# Interface edits in a nanobody designed against a CBM6 domain-containing protein

The target was a CBM6 domain-containing protein from Streptosporangiales, and the sequence used may represent a single domain of it. The site was a surface of β-strands bearing aromatic, aliphatic and threonine side chains, together with an adjoining loop. All structures and binding outcomes described here were computed, and none was measured in an assay.

Target sequence: MGAVPVVGEATAAPEGYVFAYQGSPTWVLVTMTAARRPDAYEVDLTTRDGRKVKLGNMTVQDGRGTWGATIPVAVHDILVLRFHTPGRDLLARFS

Starting nanobody (VHH, 113 residues): QVQLQESGGGLVQAGGSLRLSCAASGNSFGLDVLGWYRQAPGKEREFVAAIIINGITPYADSVKGRFTISRDNAKNTVYLQMNSLKPEDTAVYYCASLLGLYWGQGTQVTVSS

In silico complex, binder last:
């Protein structure tokens, strides 16, 4: 699985990437490289069978940051990570 | 480029402890996520623990509560404290930089029963 871009939902502009690591547990890594304000995000994951899992809160500094979380599903079960902020969301869709 | 050098492996009795160290150097981006994998003979390399620059520390279920990963940012050194060791922990332990997939040469840990 290669890097999955994190994009603004409305803009489709790339702001970072998600990497997923298969394991027991599986875990994800988010690297923001050009994040726009706001700097704080509530992160969740939707599985392909529709289950929604809260992953925690991410903050970035000056548009950049590295963050991660363990997840209770396999990499191939990930549909999308969503990054909630006031006024806009970002997303990373797994293919 | 990232360079990784493991140390601290050895022979220990079941129930004992070891502390592994990994000295890391290279570009700062490559040091944001450091971790440990292990490979036992005849098995695939498996994830053990990682430490992310924001302080998140994922662990494999098989080591939770027994192993602790930590990091000295001033030295760019990552430690794996392994307590309550079991024979099934016997493996070559590899330090890794996970954003660029760089690996150390490995250090052998052998846990005798």
């Amino acid at each position: 699985m290669g890097a999955v871009p994190v994009v603004g939902e409305a803009t489709a502009a790339p702001e970072g990437y998600v990497f997923a690591y298969q394991g027991s547990p599986t875990w994800v890594l988010v690297t923001m490289t050009a994040a726009r304000r706001p700097d704080a995000y509530e992160v969740d994951l939707t599985t392909r069978d529709g289950r929604k899992v809260k992953l925690g809160n991410m903050t970035v500094q000056d548009g950049r940051g590295t963050w991660g979380a363990t997840i209770p599903v396999a990499v191939h079960d990930i549909l999308v990570l969503r990054f909630h902020t006031p006024g806009r969301d970002l997303l990373a869709r797994f293919s | 480029q990232v360079q990784l050098q493991e140390s601290g492996g050895g022979l220990v009795q079941a129930g004992g402890s070891l502390r592994l160290s990994c000295a890391a150097s290279g570009n700062s981006f490559g040091l944001d996520v450091l971790g440990w994998y292990r490979q036992a003979p005849g098995k695939e390399r498996e994830f053990v623990a990682a430490i992310i620059i924001n302080g998140i520390t994922p662990y494999a279920d098989s080591v939770k509560g027994r192993f602790t990963i930590s990091r000295d940012n001033a030295k760019n050194t990552v430690y794996l404290q392994m307590n309550s060791l079991k024979p099934e922990d016997t493996a070559v332990y590899y330090c890794a930089s996970l954003l660029g997939l760089y690996w150390g040469q490995g250090t052998q840990v052998t846990v005798s029963s």

Residues were numbered sequentially along each chain, without an antibody numbering scheme. In the starting model, target W27 was surrounded by binder V33, F47, A50, I52, P58 and L98. Binder D32 of CDR1 hydrogen-bonded to target T66, CDR2 lay along the target strand from T66 to T70, and CDR3 reached target F19, Y21 and L29. Binder framework residue D61 formed a backbone-to-backbone hydrogen bond with target S24.

Each variant was made from, and compared with, the best design so far, termed the baseline.

## CDR1 and CDR2 around target L29, T66 and W67

For the D32S variant, the predicted binding affinity declined sharply. Binder D32 had both hydrogen-bonded to target T66 and packed against it, whereas the serine variant could not be placed reliably on the target. Serine can also form hydrogen bonds, but it is shorter and uncharged, and may have been a poor substitute for a carboxylate facing the threonine. The starting design remained the baseline.

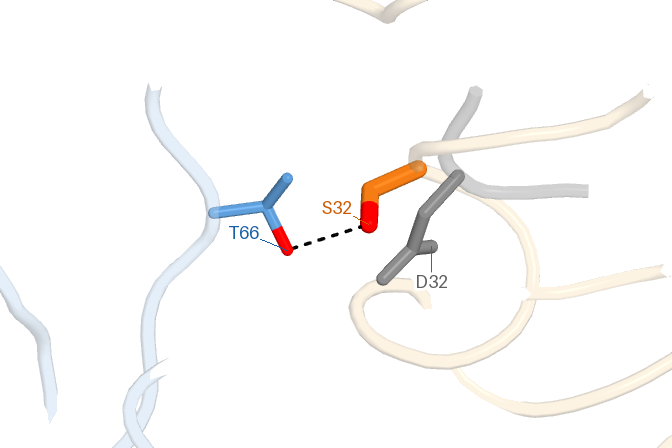
The D32S edit beside target T66, with the old side chain in gray, the new one in orange and the target in blue. Each close-up shows one of several predicted models, with close polar atoms joined by dashes; the description keeps to bonds found in a majority of the models.

Between N54R and the baseline, predicted binding strongly favored the baseline. Binder N54 in CDR2 had rested against target W67, and with arginine the model settled on no dependable arrangement. Although arginine can stack on tryptophan, its length and positive charge may have been hard to accommodate at this point in the loop. The edit was discarded.

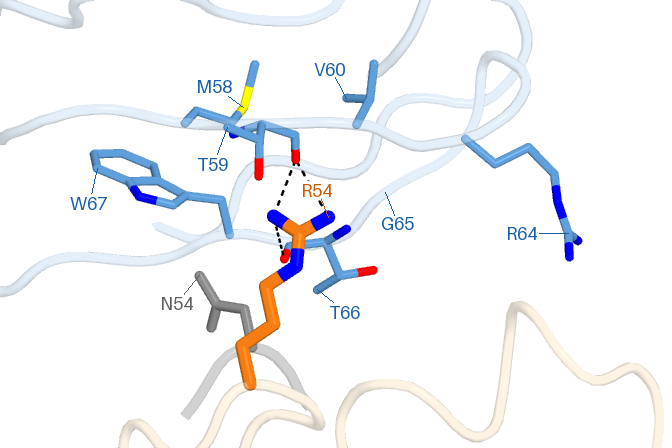
The N54R edit with nearby target residues, including R64, G65, T66 and W67.

I52R was predicted to weaken binding to the target severely. Binder I52 occupied a central place in CDR2, touching target W27, L29, T66, W67 and G68. The variant's binding mode was uncertain, so no new contacts could be assigned. A long, charged side chain probably suited this largely nonpolar patch poorly, and isoleucine was retained.

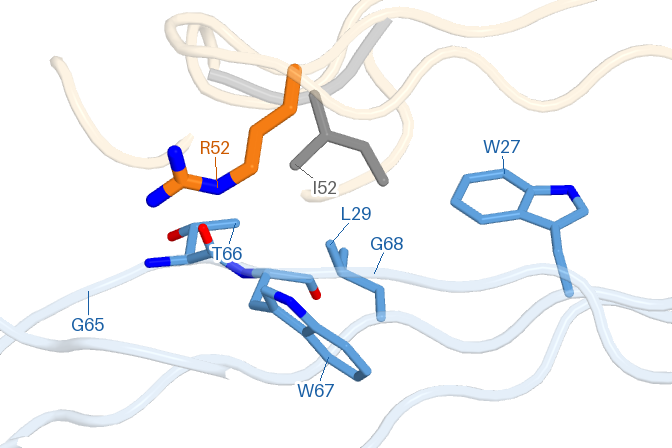
The I52R variant laid onto the baseline pose, with target W27, L29 and G65 to G68.

The modeled complex suggested that V33S loosened binding relative to the baseline. Binder V33 in CDR1 had packed against target W27 and L29, and no well-defined complex emerged with serine. Replacing valine with a smaller, polar residue plausibly deprived these hydrophobic side chains of a partner. The edit was not kept.

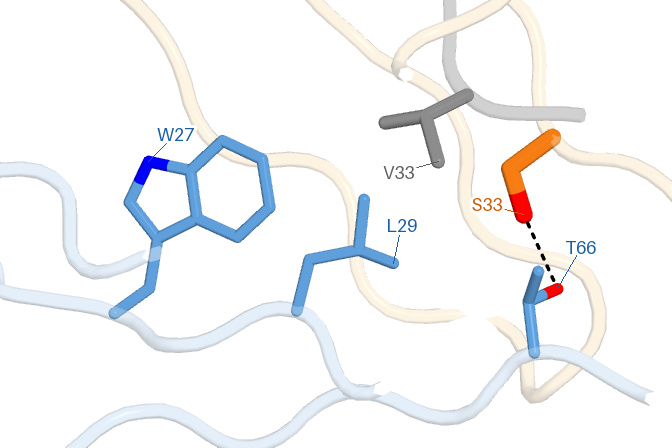
The V33S edit with target W27, L29 and T66.

In terms of predicted binding, N54L was a large step backward from the baseline. Leucine is close in size to the asparagine that had contacted target W67, yet the variant had no reliable docked position. Since both a charged and a hydrophobic replacement had fared badly, asparagine may have mattered for the shape of CDR2, as it often does in tight turns. Binder N54 stayed.

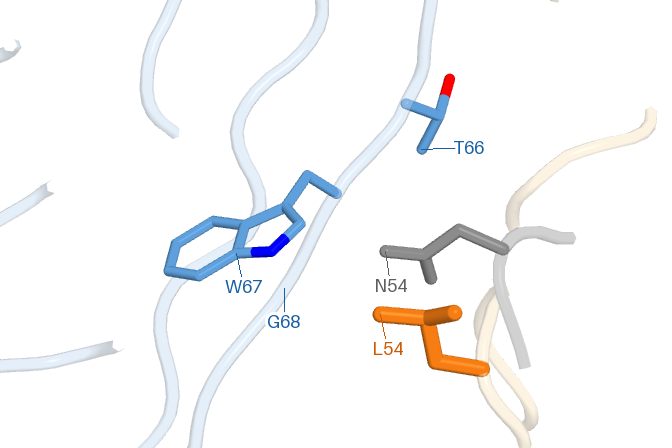
The N54L edit with target T66, W67 and G68.

Once V33T was introduced, the computed interaction weakened greatly. Threonine preserves the branched shape of valine but exchanges a methyl group for a hydroxyl, and the packing on target W27 and L29 gave way to an uncertain placement. Together with V33S, this suggested that binder position 33 needed a nonpolar side chain. The contacts did not explain why threonine cost more than serine. The baseline was still the starting design.

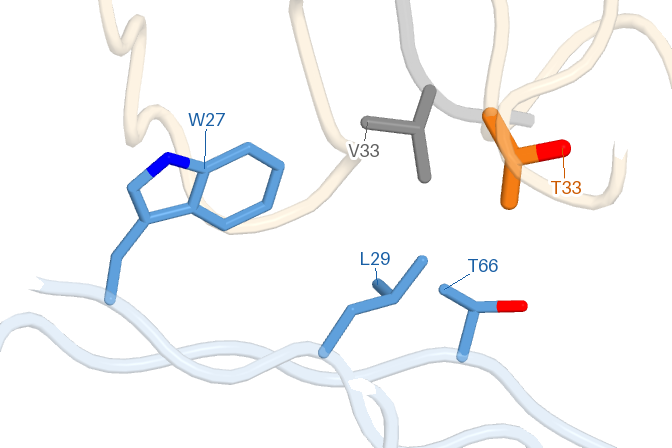
The V33T edit with target W27, L29 and T66.

## The surface from target F19 across W27 to T70

For the I56W variant, the predicted affinity improved. Binder I56 in CDR2 had contacted only target G68, whereas tryptophan extended over W27, G68, A69 and T70. Glycine leaves the surface of a strand exposed, and a broad, flat indole probably covered it better than a branched aliphatic group could. Binder V33 and I52 lost contact with target W27, and I52 also with G68, but the new packing apparently outweighed these losses. This variant became the baseline.

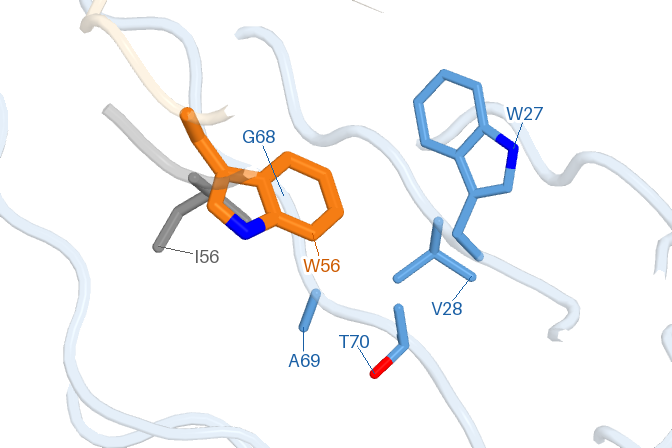
The I56W edit with target W27, V28, G68, A69 and T70.

When I52V and L99F together were compared with the baseline, the predicted advantage lay with the baseline. Binder I52, which at this stage packed steadily only on target T66, gave way to a valine touching L29 and T66. In CDR3, F99 met the same partners as leucine, target F19 and L29.

The nanobody as a whole shifted, however. Binder F47, W56 and A60 gained contacts with target F19, L29 and Y21, respectively. Meanwhile binder F29 left target T31, W56 left target A69, and D61 lost its backbone hydrogen bond to target S24. This rearrangement may have caused the decline, which could not be assigned to either edit alone. Neither was carried forward.

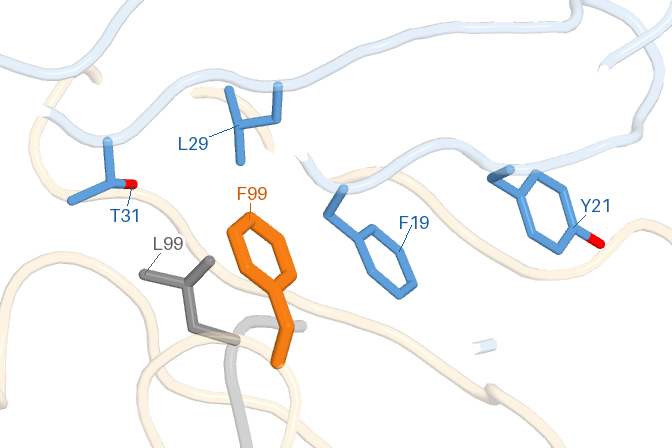
The L99F edit with target F19, Y21, L29 and T31.

P58T strengthened predicted binding to the target. Proline and threonine at this CDR2 position both lay against target W27, so the change in contacts appeared elsewhere: binder D32 gained packing on target T66, and binder I52 on target W67. Removing the backbone constraint of proline may have let the neighboring residues settle closer to the target strand. T58 joined W56 in the baseline.

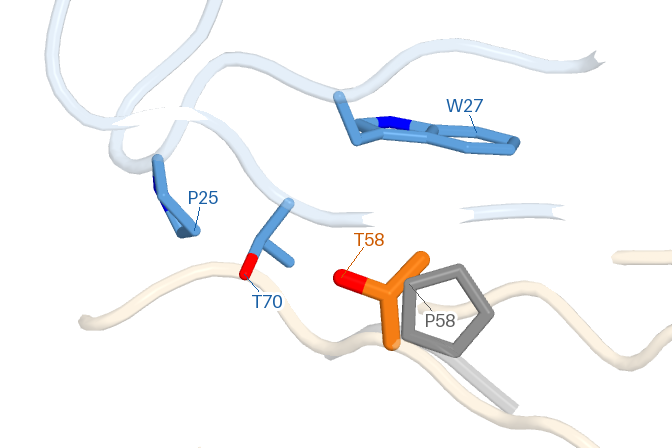
The P58T edit with target P25, W27 and T70.

## The edges of the site at target T66 and P25

The modeled complex suggested that D32E left binding about the same as in the baseline. Glutamate kept the hydrogen bond from CDR1 to target T66 but lacked the packing that aspartate had made there. The position thus appeared to tolerate a carboxylate on a side chain of either length. The baseline did not change.

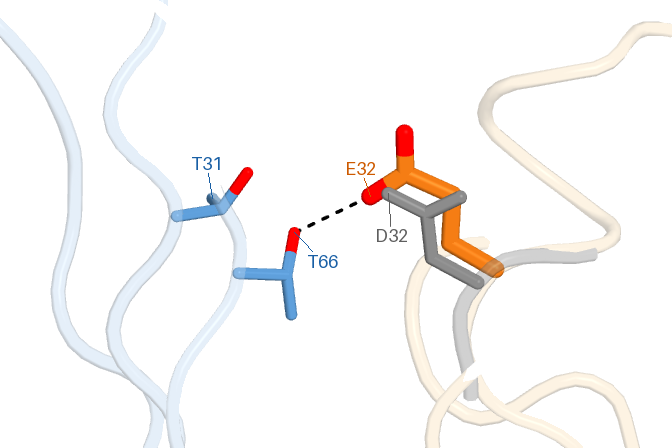
The D32E edit with target T31 and T66.

In terms of predicted binding, D32E combined with Y59H was an improvement over the baseline. Binder E32 again hydrogen-bonded to target T66 without packing on it. In CDR2, Y59 had only grazed target S24 and P25, and histidine grazed P25 alone. Elsewhere, binder L98 lost its backbone hydrogen bond to target Y21.

Because D32E alone had been neutral on the same baseline, the gain pointed to Y59H, acting either independently or together with E32. The contacts offered no clear reason for it. Both edits were carried forward.

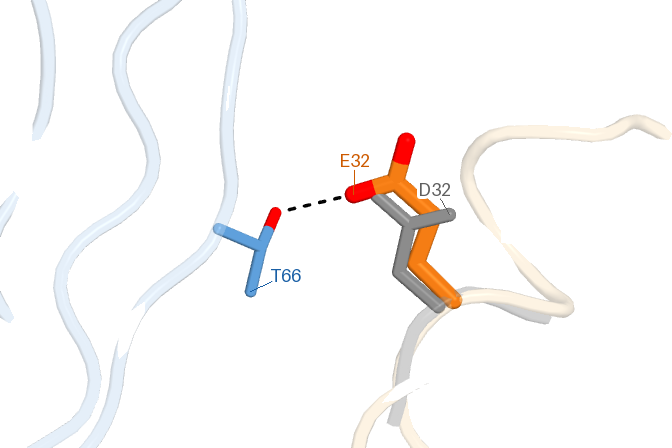
The D32E edit, in the variant also carrying Y59H, with target T66.

Once E32Y was introduced, the predicted interaction weakened. The hydrogen bond from binder E32 to target T66 disappeared, and tyrosine made only glancing contact with that residue. Its rigid ring probably could not place a polar group where the carboxylate had been. With the serine result, this suggested that a hydroxyl did not replace an acidic group here, and E32 was retained.

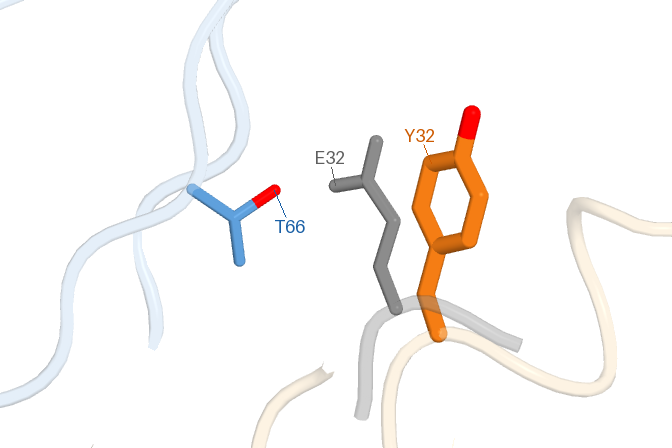
The E32Y edit with target T66.

## CDR2 and CDR3 around target W27

For the T58V variant, the computed affinity improved. Both residues packed against target W27, and no other contact changed. Valine has nearly the shape of threonine, with a methyl in place of the hydroxyl, so the gain probably came from offering the indole a more hydrophobic surface. This mirrored binder position 33, where the opposite exchange had been unfavorable. V58 entered the baseline.

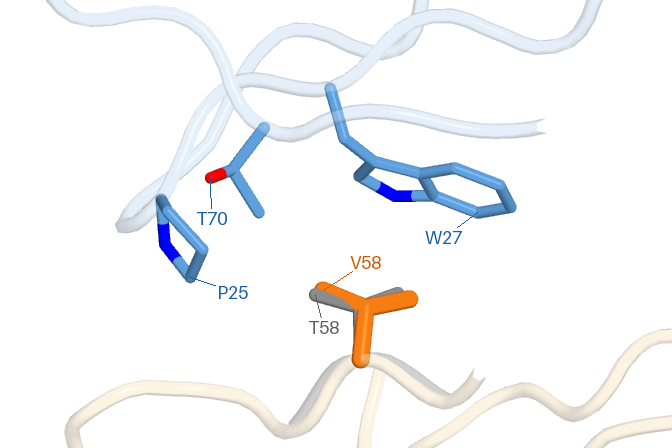
The T58V edit with target P25, W27 and T70.

Set against the baseline, the combination of W56L and H59M was at a large disadvantage in predicted binding. Binder W56 had covered target W27, G68 and A69, while H59 had merely brushed target P25. With both CDR2 residues replaced, the nanobody could not be positioned with confidence. Loss of the indole was the likelier cause given its broader contacts, but this variant did not separate the edits. Both were discarded.

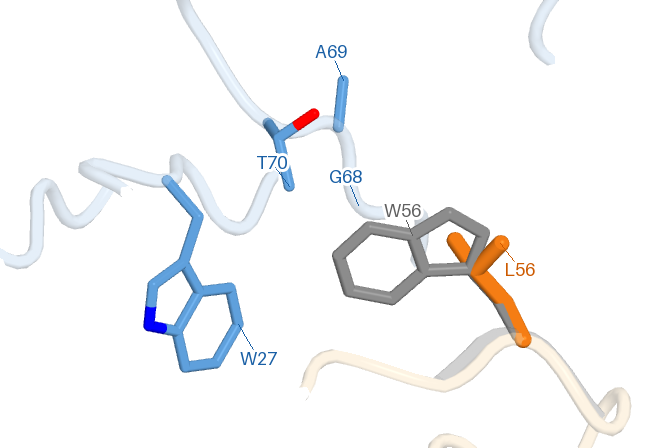
The W56L edit, with the variant laid onto the baseline pose, beside target W27, G68, A69 and T70.

L98V left predicted binding essentially unchanged. Binder L98 in CDR3 had reached both target Y21 and W27, and the shorter valine reached only Y21. The contact with W27 seemed dispensable, perhaps because binder F47, A50, W56 and V58 also surrounded that ring. The baseline kept leucine.

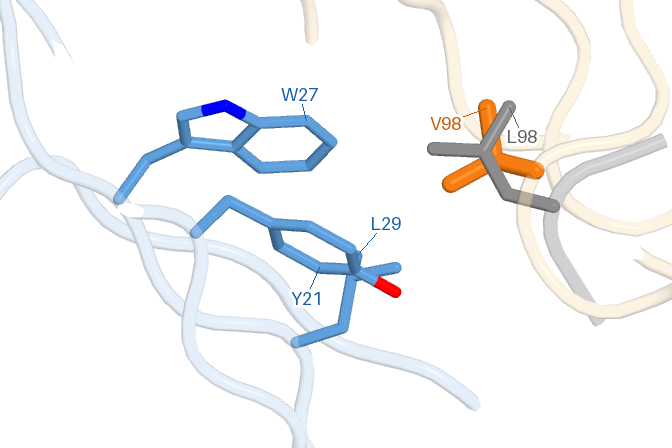
The L98V edit with target Y21, W27 and L29.

The modeled complex suggested that W56F with L101I greatly loosened binding relative to the baseline. Binder F56 still touched target W27, G68 and A69, and CDR3 position 101 made no persistent target contact as either leucine or isoleucine. Binder V58 gained a contact with target P25, while binder F29 lost its contact with target T31.

These modest changes did not readily explain so large a decline. The smaller ring may have covered the strand less fully, or I101 may have altered CDR3 indirectly. Neither edit was tested alone, and neither was kept.

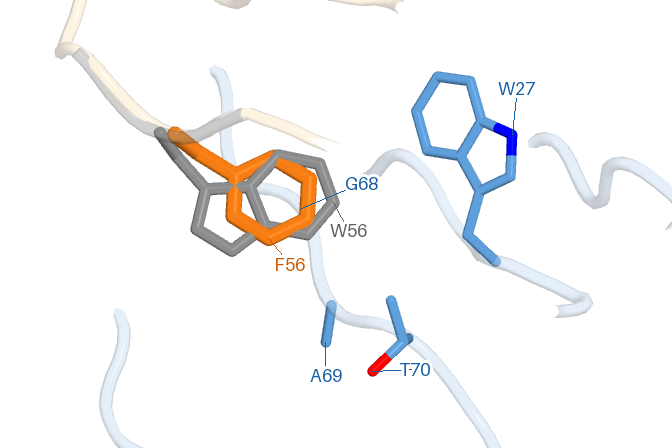
The W56F edit with target W27, G68, A69 and T70.

In terms of predicted binding, W56I was a major step backward from the baseline. Restoring the starting residue removed the indole from target W27, G68 and A69 and left no trustworthy binding mode. This single edit isolated the importance of binder W56 and indicated that the edits adopted at positions 32, 58 and 59 could not make up for its loss. Tryptophan was retained.

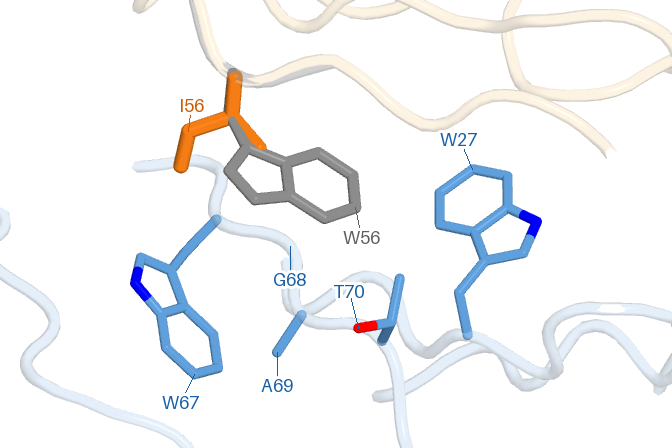
The W56I variant laid onto the baseline pose, with target W27 and W67 to T70.

Once N54D and V58A were introduced together, the predicted interaction weakened markedly. Binder N54, by now only skimming target T66, became an aspartate with no lasting target contact. Binder A58 still touched target W27, although alanine offers less nonpolar surface than valine. A new charge in the CDR2 loop, thinner packing on the indole, or both could have been responsible. The baseline was kept.

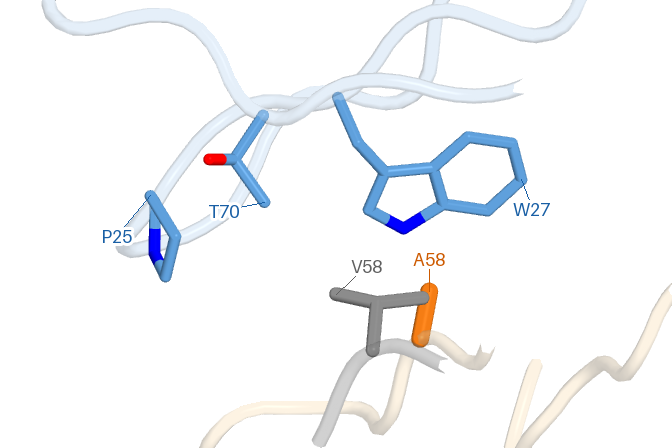
The V58A edit with target P25, W27 and T70.

## The interface as a whole

The best design carried D32E, I56W, P58V (reached through threonine) and Y59H. Its predicted binding was far better than that of the starting nanobody, and its interface was modeled with confidence.

Final sequence: QVQLQESGGGLVQAGGSLRLSCAASGNSFGLEVLGWYRQAPGKEREFVAAIIINGWTVHADSVKGRFTISRDNAKNTVYLQMNSLKPEDTAVYYCASLLGLYWGQGTQVTVSS

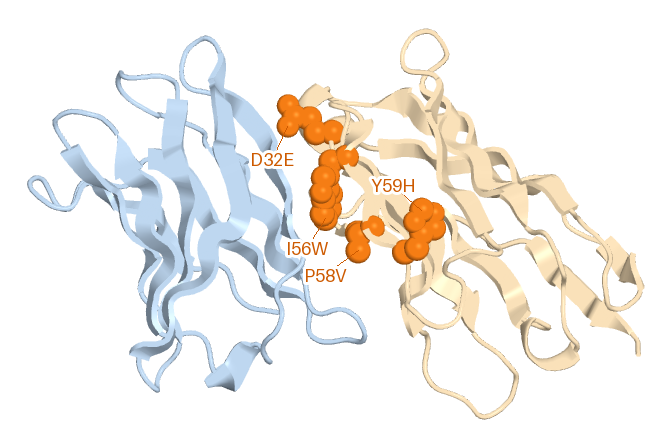
The whole final complex, with the target in pale blue, the binder in pale orange and the side chains that differ from the start as orange spheres.

The predictions favored a hydrophobic core built around target W27 and L29. Its clearest requirements were tryptophan at binder position 56, spanning target W27, G68 and A69, and a compact nonpolar residue at position 58, where valine surpassed threonine and threonine surpassed proline. Binder F47 and A50 also contacted target W27 but were never varied. Valine was preferred at binder position 33, against target L29, and isoleucine at position 52, against target L29, T66 and W67. In CDR3, either leucine or valine served at position 98 beside target Y21, while L99 covered target F19 and L29.

At the edges, the predictions favored an acidic residue at binder position 32 to hydrogen-bond with target T66, asparagine at position 54 and, at least alongside E32, histidine at position 59. The best design also preserved the backbone hydrogen bond between binder D61 and target S24 and the packing of binder F29 on target T31.

The binder substitutions that the predictions argued against were serine or tyrosine at position 32, polar residues at 33, arginine at 52, arginine or leucine at 54, and smaller side chains at 56, although only isoleucine was tested there without a second edit.